# Designing an antibody against ribosomal silencing factor RsfS

A tryptophan on a β-strand, surrounded by other aromatic rings, leucines and a few acidic side chains, marks this site on bacterial ribosomal silencing factor RsfS.

Target sequence: MTYVVSGHLEVSKGVLVEGVLLDPAQLAKAAVDIASDKKASDILLLDIREVTVFADYFVICSGSNPRLIQTIASTIDEELGKQGARLLHREGTADTGWILLDFGDVVVHIFAPKEREYYRLERLWSDAKTVVYLQ

Starting antibody Fv: VH: QVQLVQSGAEVKKPGASVKVSCKGSGYTFLYSTIHWVRQAPGQRLEWIGEIIVLFLVTYYNQKFKGRVTLTVDISASTAYMELSSLRSEDTAVYYCAREKMFTSVPGVLDVWGQGTLVTVSS VL: DVVMTQSPLSLPVTPGEPASISCRSSQSVVYFFGYNVLNWYLQKPGQSPQLLIYGVSNRASGVPDRFSGSGSGTDFTLKISRVEAEDVGVYYCMQRLPGSATFGQGTKVEIK

In silico complex, binder last:
């Protein structure tokens, strides 16, 4: 959803928000806050700009059951959408234990714990800058 | 429609290196793991390693420790395997294979490349 | 290290008759997401391996129902109810683990 604020229109960085230019780092931190509020665990914000050209930031978190995973995903999509962020791509389902939400420069990964362990993301963490970690 | 197409056969001398390519098409390359498997003449399939494309994470069979490097060029939808310090025992057909992501049945190598013969001889 | 042992290593069969291939793992099959990661591949003469059976007993797309897989724990079996000429090749079991994979020695099925 695109917002128009008091006649003030900014087109740089791609997303227009009322009175505030929302950059990728701010968008990623908003996703972290929503995940935390929705009781996701092991929430990790990684700066991957020097690791890949795919995105600027990964937000990675875990949900203990499929209902929680779905709630985290739908809430992030809904609340970031209210802030003007557009979901460009979605993969996976709660039943597969992994949902990917692609907002362009920010990609959110919501895992069940077993699926997160399978991919052994510790190697990604060593090559990327950890911005936030919440247990 | 989903394909993995590999580079052509190579003849190398002992001590050299080889780099085999594997181009994926017909699917979203980013959302896959690319495995490398080899087969020496008359021998079993032998797993070399994997690269999880989305995360650029690699795992290697310890047998190849320090001699193999797996990389990707995401914009070209291409995976690479480089094997160094070649010996005659490295003569084999080298395959790439895809494991899908976002599936309830992980660990399945459902699409294989055509194979690349690497011959190491003096 | 997981060792996968296949039996027999060579299996000559008469067309129309059944065939059975055994695969034994040195460790229990590892479950990912509650799913067994014991798969079977067929390599026909001169071809790349192709997926035949995944998750012990599930046929891959396009695989005829004369192929069936079974087993649990460390012991697994692939059966062909009636062998056809197109079934010749080498059959491999494979155990997939986080960060690794191990193939059996292969079983060469050929027409006698």
């Amino acid at each position: 959803m695109t917002y128009v604020v008091s006649g003030h229109l900014e087109v740089s960085k791609g997303v227009l928000v009322e009175g505030v230019l929302l950059d990728p780092a701010q968008l990623a931190k908003a996703a972290v806050d929503i995940a935390s509020d929705k009781k996701a665990s092991d929430i990790l914000l990684l700066d991957i700009r020097e690791v890949t050209v795919f995105a600027d930031y990964f937000v990675i978190c875990s949900g203990s059951n499929p209902r929680l995973i779905q709630t985290i995903a739908s809430t992030i999509d809904e609340e970031l959408g209210k802030q003007g962020a557009r979901l460009l791509h979605r993969e996976g389902t709660a039943d597969t234990g992994w949902i990917l939400l692609d907002f362009g420069d920010v990609v959110v990964h919501i895992f069940a714990p077993k699926e997160r362990e399978y991919y052994r993301l510790e190697r990604l963490w060593s090559d990327a800058k950890t911005v936030v970690y919440l247990q | 429609q989903v394909q993995l197409v590999q580079s052509g056969a190579e003849v190398k001398k002992p001590g050299a290196s080889v780099k085999v390519s594997c181009k994926g098409s017909g699917y979203t390359f980013l959302y896959s793991t690319i495995h490398w498997v080899r087969q020496a003449p008359g021998q079993r399939l032998e797993w070399i390693g994997e690269i999880i494309v989305l995360f650029l994470v690699t795992y290697y069979n310890q047998k190849f420790k320090g001699r193999v490097t797996l990389t990707v060029d995401i914009s070209a939808s291409t995976a690479y395997m480089e094997l160094s310090s070649l010996r005659s025992e490295d003569t084999a057909v080298y395959y790439c294979a895809r494991e899908k992501m976002f599936t309830s049945v992980p660990g399945v190598l459902d699409v294989w490349g055509q194979g690349t013969l690497v011959t190491v001889s003096s | 290290d997981v060792v996968m042992t296949q039996s027999p290593l060579s299996l000559p069969v008469t067309p129309g008759e059944p065939a059975s291939i055994s695969c034994r793992s040195s460790q229990s099959v590892v479950y990912f997401f509650g799913y067994n990661v014991l798969n079977w591949y067929l390599q026909k003469p001169g071809q790349s391996p192709q997926l035949l059976i995944y998750g012990v007993s599930n046929r891959a797309s396009g695989v005829p129902d004369r192929f069936s897989g079974s087993g649990s724990g460390t012991d697994f079996t692939l059966k062909i109810s009636r062998v056809e000429a197109e079934d010749v090749g080498v059959y491999y079991c494979m155990q997939r683990l986080p960060g690794s994979a191990t193939f059996g020695q292969g079983t060469k099925v050929e027409i006698k």

All structures and shifts in binding here come from computation, not experiment. Antibody residues are labelled heavy or light and numbered sequentially along each chain; unlabelled residues belong to the target. Each design mutates the parent sequence, the best one so far.

## Design 1

Heavy Leu30 touches Phe54, heavy Phe102 covers Glu91, Gly92, Trp98 and Leu100, and light Leu97 has no lasting contact. What do heavy L30F/F102P and light L97Q do?

Result: They are expected to help, and they enter the parent sequence. Heavy Phe30 still meets Phe54, heavy Pro102 gives up only Gly92, and light Gln97 stays clear. Heavy Tyr31 gains a hydrogen bond to Asp102. Proline may stiffen its loop, though no mutation is tested alone.

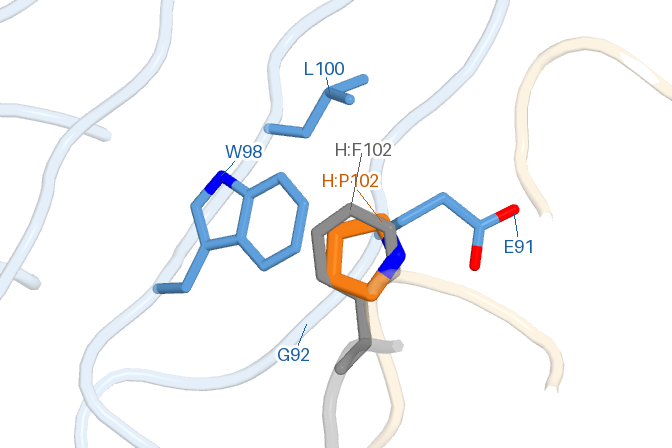
Heavy F102P, with the old side chain gray, the new one orange, and target Glu91, Gly92, Trp98 and Leu100 blue. Only one of the repeated predictions is pictured each time, with dashes for its possible hydrogen bonds; the discussion ignores those that don't recur across predictions.

## Design 2

Heavy Leu54 and heavy Pro102 both rest on Trp98, while light Tyr35 brushes Asp95 and Thr96. How do heavy L54M/P102I and light Y35S fare?

Result: This design is predicted to bind far worse. It cannot be placed reliably on the target, so contacts offer no explanation.

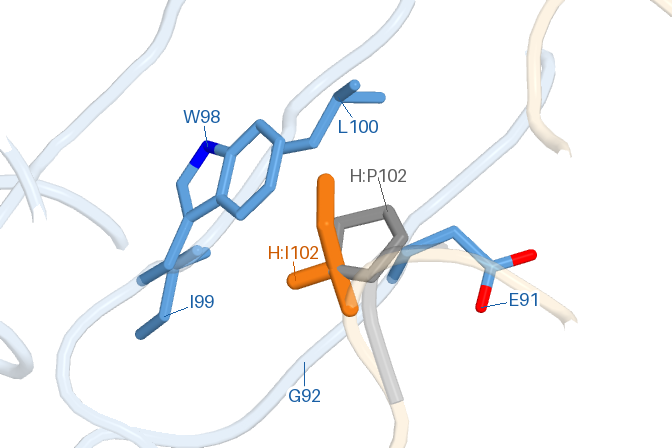
Heavy P102I beside target Glu91, Trp98 and Leu100.

## Design 3

Heavy Met101 lies against Trp98 and Tyr119, next to heavy Pro102. What if both shrink, through heavy M101V/P102G, along with light Y35S?

Result: The mutations are expected to hurt badly, and the binding geometry is uncertain. Lost packing and a looser loop are plausible causes, but light Y35S, shared with design 2, is also suspect.

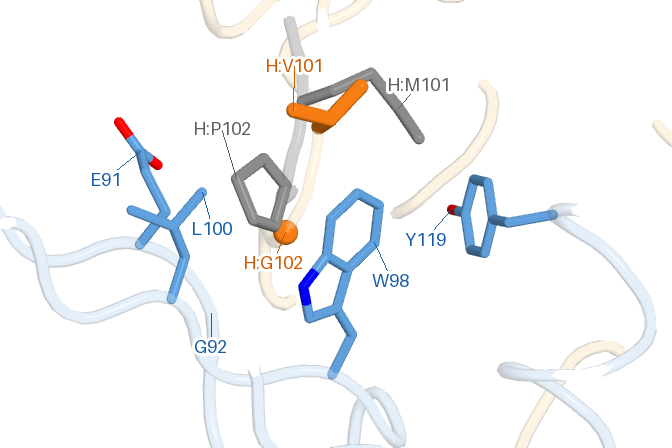
Heavy M101V/P102G near target Glu91, Trp98 and Tyr119.

## Design 4

Heavy Thr28 makes no stable contact, light Tyr31 grazes Glu115 and Tyr118, light Phe32 touches Lys114, and light Pro98 meets Tyr118. What follows from heavy T28I and light Y31E/F32Y/P98Q?

Result: Predicted to bind better, this becomes the parent sequence. Heavy Ile28 reaches Phe54 and His89, and light Tyr32 lies against Glu115, Tyr118 and Tyr119. Light Gln98 hydrogen-bonds to Tyr118 through its own backbone and also to the backbone of Tyr119, while light Glu31 stays clear. Replacing proline, which has no NH to donate, may contribute.

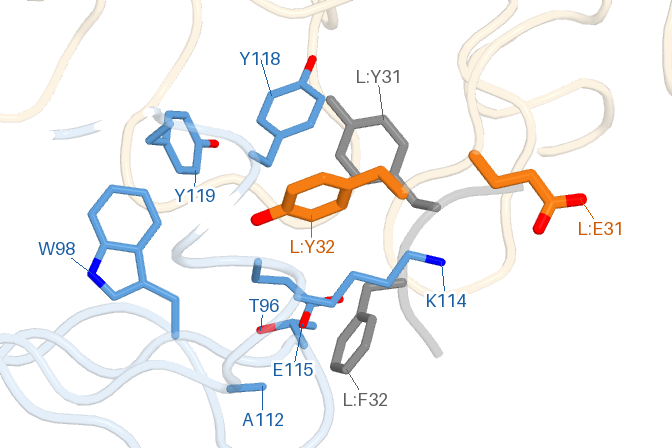
Light Y31E/F32Y with target Lys114, Glu115, Tyr118 and Tyr119.

## Design 5

Heavy Tyr31 nestles among Phe54, His89 and Leu100 and hydrogen-bonds to Asp102. Heavy Lys100 skims Glu91, and light Tyr32 lines the Tyr118 helix. What about heavy Y31T/K100M with light Y32F?

Result: Far worse binding is predicted, with no dependable structure. Threonine may be too short to replace heavy Tyr31, though the other mutations could share the blame.

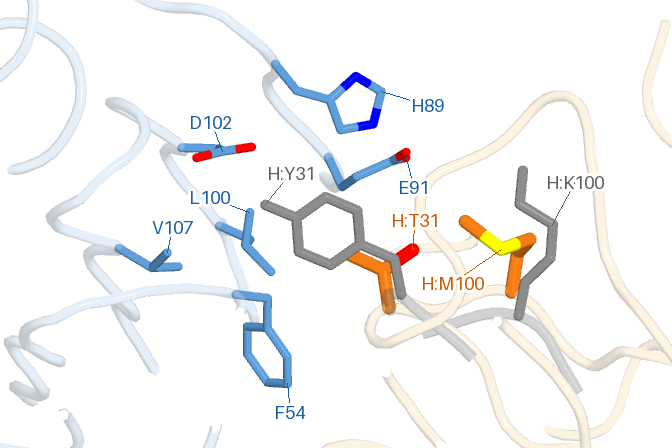
Heavy Y31T/K100M near target His89, Glu91 and Asp102.

## Design 6

Heavy Phe30 contacts Phe54 and Phe58, heavy Pro102 sits on Trp98 and Leu100, light Phe33 covers Asp95 to Gly97 and Glu115, and light Arg96 grazes Tyr118. How does binding respond to heavy F30E/P102L and light F33R/R96I?

Result: The set is expected to hurt greatly. Light Arg33 forms a salt bridge with Glu115 and bonds to the target backbone, but heavy Glu30 loses Phe58 and heavy Leu102 loses Leu100. The new polar contacts apparently cannot repay the lost hydrophobic packing.

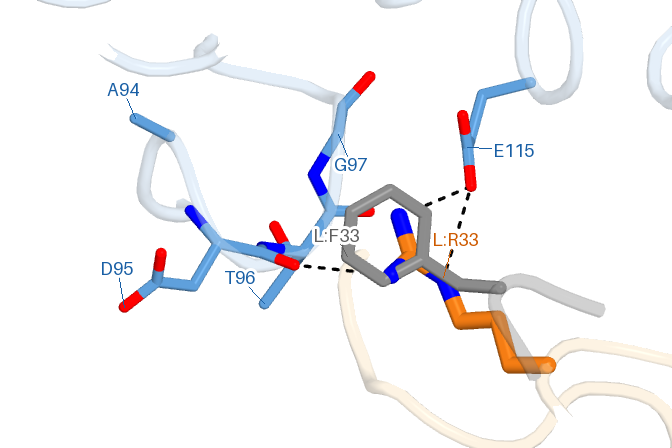
Light F33R beside target Asp95, Thr96 and Glu115.

## Design 7

Heavy Phe55 sits among Phe58, Trp98, His109, Leu121 and Leu124. Heavy Tyr31 bonds to Asp102, heavy Thr103 skims Trp98 and Tyr119, and heavy Pro106 touches Tyr118. What comes of heavy Y31Q/F55R/T103Y/P106T?

Result: The design is predicted to bind far worse, and its placement is unresolved. Putting arginine's charge in a largely hydrophobic pocket is one likely cost.

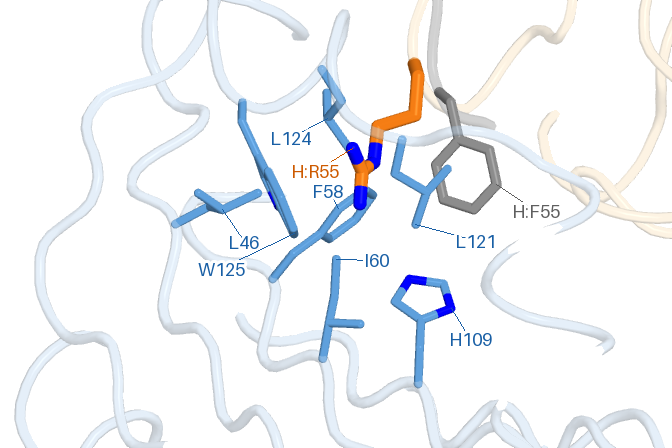
Heavy F55R, overlaid on the parent's pose, among target Phe58, His109, Leu121 and Leu124.

## Design 8

Heavy Ile28 touches Phe54 and His89, while heavy Met101, light Tyr32 and light Gln98 all reach Tyr119. Where do heavy I28T/M101V and light Y32F/Q98P lead?

Result: They are expected to hurt. Heavy Thr28 only grazes His89, the other three positions lose Tyr119, and light Pro98 forfeits glutamine's hydrogen bonds. This largely undoes design 4, suggesting that its contacts matter as a group.

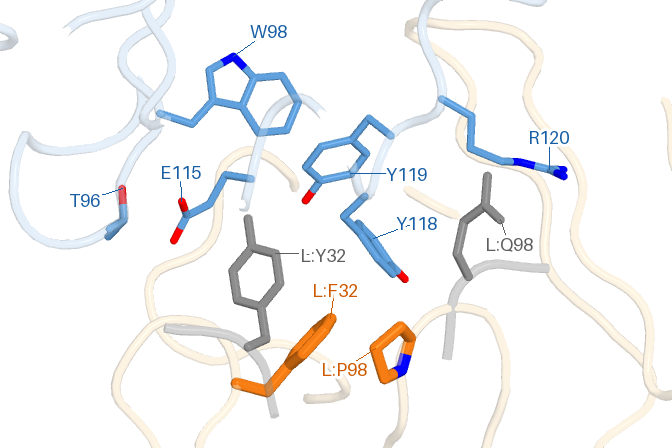
Light Y32F/Q98P with target Glu115, Tyr118, Tyr119 and Arg120.

## Design 9

Heavy Tyr31 bonds to Asp102, heavy Val57 touches Arg123, light Phe33 covers Asp95 to Gly97, and light Gln97 brushes Tyr118. What do heavy Y31K/V57D and light F33V/Q97N bring?

Result: Predicted binding is far worse, and no trustworthy complex emerges. The new charges look complementary to Asp102 and Arg123, but losing two aromatic rings may outweigh any attraction.

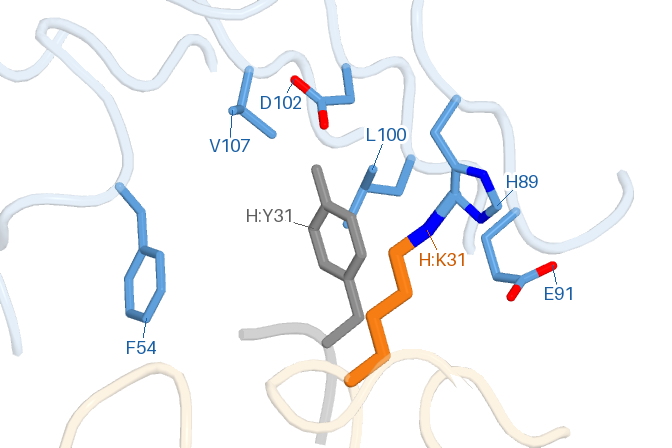
Heavy Y31K near target His89, Glu91 and Asp102.

## Design 10

Heavy Phe30 and heavy Tyr31 share Phe54, the former also reaching Phe58 and the latter His89 and Asp102. What if the tyrosine moves one position, through heavy F30Y/Y31V?

Result: The move is expected to hurt. Heavy Tyr30 takes over the Asp102 hydrogen bond but loses Phe58, and heavy Val31 touches only Glu91 and Leu100. The rings' packing seems to matter beyond that bond.

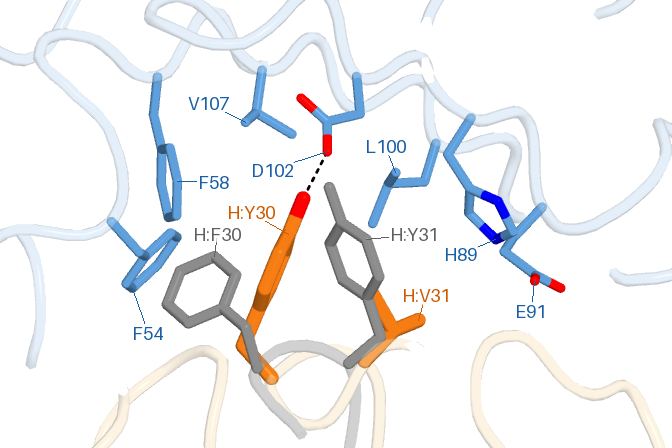
Heavy F30Y/Y31V with target Phe54, Phe58, His89 and Asp102.

## Design 11

Heavy Leu54 contacts Trp98, Leu100 and His109, and light Arg96 just reaches Tyr118. What is the effect of heavy L54M with light R96K?

Result: This design is predicted to bind better and becomes the parent sequence. Heavy Met54 keeps Trp98 and Leu100 but not His109, and light Lys96 remains marginal. Flexible methionine may fit more comfortably, but the contacts do not clearly explain the gain.

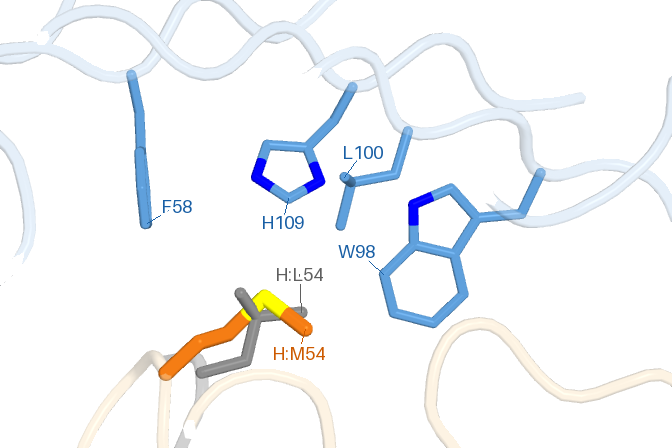
Heavy L54M beside target Phe58, Trp98, Leu100 and His109.

## Design 12

Heavy Phe55 now also touches Trp125 in its pocket. Heavy Pro102 rests on Trp98, heavy Ser104 meets Thr96, and light Gln98 bonds to Tyr118 and Tyr119. How do heavy F55N/P102S/S104G and light Q98M fare?

Result: They are expected to hurt severely, and the antibody shifts. Heavy Asn55 bonds to the target backbone but keeps only Leu121 of the pocket, heavy Ser102 leaves Trp98, and light Met98 lacks the hydrogen bonds. Small polar residues probably cover this hydrophobic surface poorly.

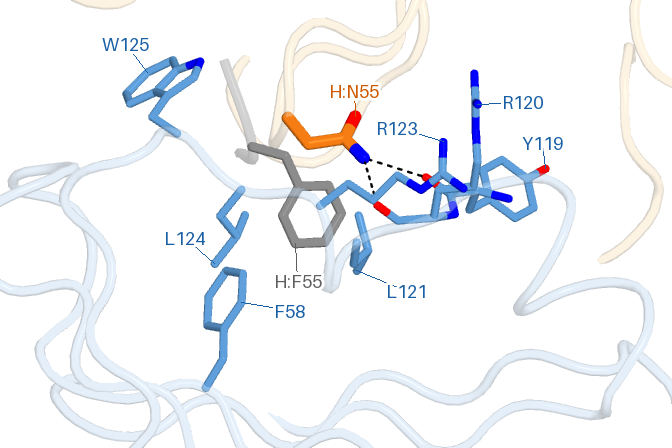
Heavy F55N among target Phe58, Tyr119, Arg120 and Leu121.

## Design 13

Heavy Phe30 and heavy Phe55 both press on Phe58. What happens with the nonaromatic, still hydrophobic side chains of heavy F30M/F55V?

Result: The antibody is predicted to bind far worse. Heavy Met30 retains only Phe54, and heavy Val55 only Trp125. Hydrophobicity seems insufficient without suitable size and shape.

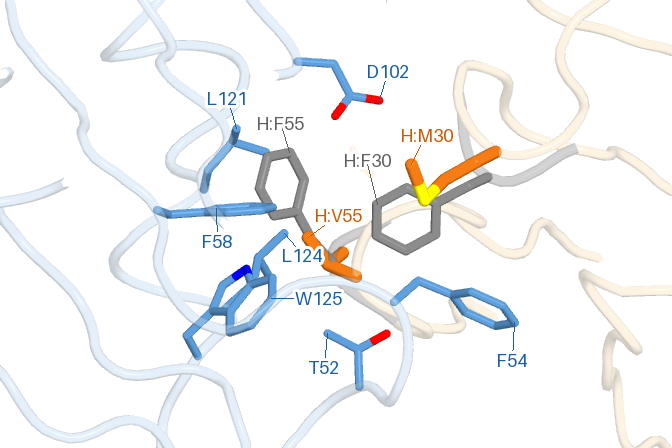
Heavy F30M/F55V with target Phe54, Phe58 and Trp125.

## Design 14

Heavy Ile28 meets Phe54, heavy Pro102 lies against Glu91 and Trp98, heavy Thr103 skims Trp98, and light Tyr32 lines the Tyr118 helix. What about heavy I28N/P102D/T103W with light Y32M?

Result: Expected binding falls sharply, leaving no reliable arrangement to inspect. Aspartate may repel Glu91, and tryptophan may crowd the interface.

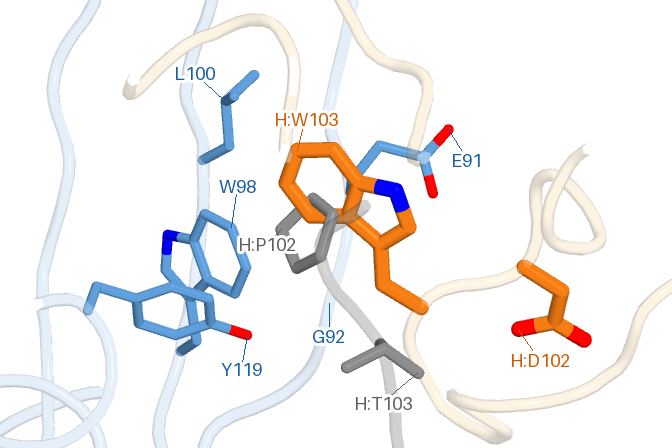
Heavy P102D/T103W near target Glu91, Trp98 and Tyr119.

## Design 15

Return to heavy Phe30, on Phe54 and Phe58, and heavy Phe55, in its pocket. What does heavy F30T/F55I do?

Result: The pair is expected to hurt. Heavy Thr30 keeps Phe54, while heavy Ile55 touches Leu121, Leu124 and Trp125 but misses Phe58, Trp98 and His109. The loss is milder than in design 13, perhaps because isoleucine fills more space than valine.

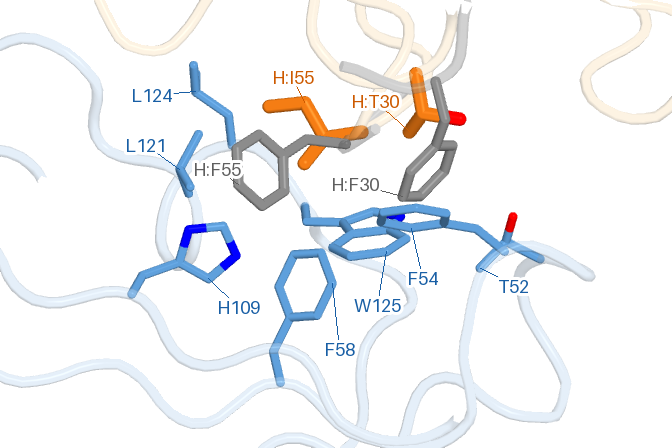
Heavy F30T/F55I with target Phe54, Phe58, Leu121 and Trp125.

## Design 16

Heavy Met54, heavy Phe55 and heavy Pro102 converge on Trp98. What if the ring moves next door and two serines arrive, through heavy M54F/F55S/P102S?

Result: This design is predicted to bind far worse, without a settled position on the target. A neighboring ring may be unable to compensate for an emptied pocket and the missing proline.

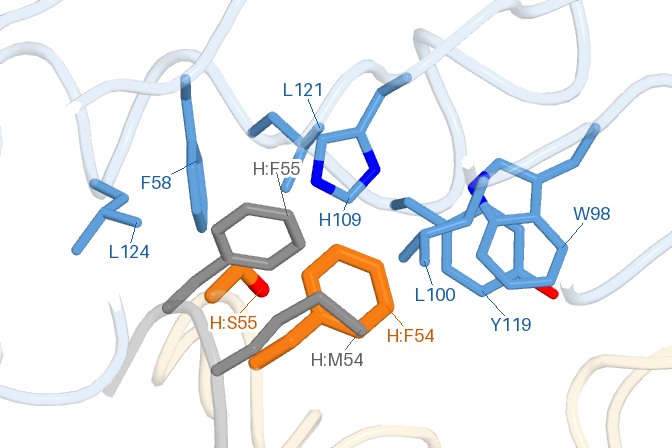
Heavy M54F/F55S among target Phe58, Trp98, His109 and Leu121.

## What RsfS wants from a binder

Design 11 is the best overall, predicted to bind far better than the start, with a confidently modelled interface. It carries heavy T28I/L30F/L54M/F102P and light Y31E/F32Y/R96K/L97Q/P98Q.

Final sequence: VH: QVQLVQSGAEVKKPGASVKVSCKGSGYIFFYSTIHWVRQAPGQRLEWIGEIIVMFLVTYYNQKFKGRVTLTVDISASTAYMELSSLRSEDTAVYYCAREKMPTSVPGVLDVWGQGTLVTVSS VL: DVVMTQSPLSLPVTPGEPASISCRSSQSVVEYFGYNVLNWYLQKPGQSPQLLIYGVSNRASGVPDRFSGSGSGTDFTLKISRVEAEDVGVYYCMQKQQGSATFGQGTKVEIK

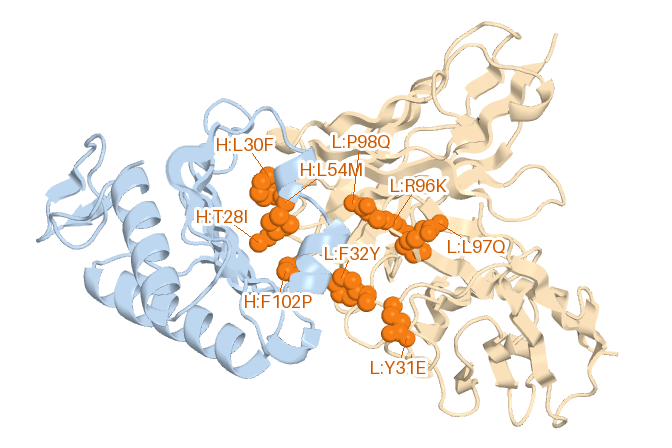
The final complex, with the target pale blue, the antibody pale orange, and side chains that differ from the start as orange spheres.

Because the mutations come in groups, each position's preference is an inference. The predictions favor aromatic rings in the heavy chain: heavy Phe55 in the pocket of Phe58, Trp98, His109, Leu121 and Trp125; heavy Phe30 against Phe54 and Phe58; and heavy Tyr31, which both packs and hydrogen-bonds to Asp102. They also favor nonpolar cover, with heavy Met54, heavy Met101 and heavy Pro102 around Trp98 and heavy Ile28 on Phe54.

Along the Tyr118 helix, they favor the rings of light Tyr32 and light Phe33 and the hydrogen bonding of light Gln98. They disfavor smaller or charged replacements for the three heavy-chain rings, substitutes for heavy Pro102, and polar contacts gained at the expense of hydrophobic packing.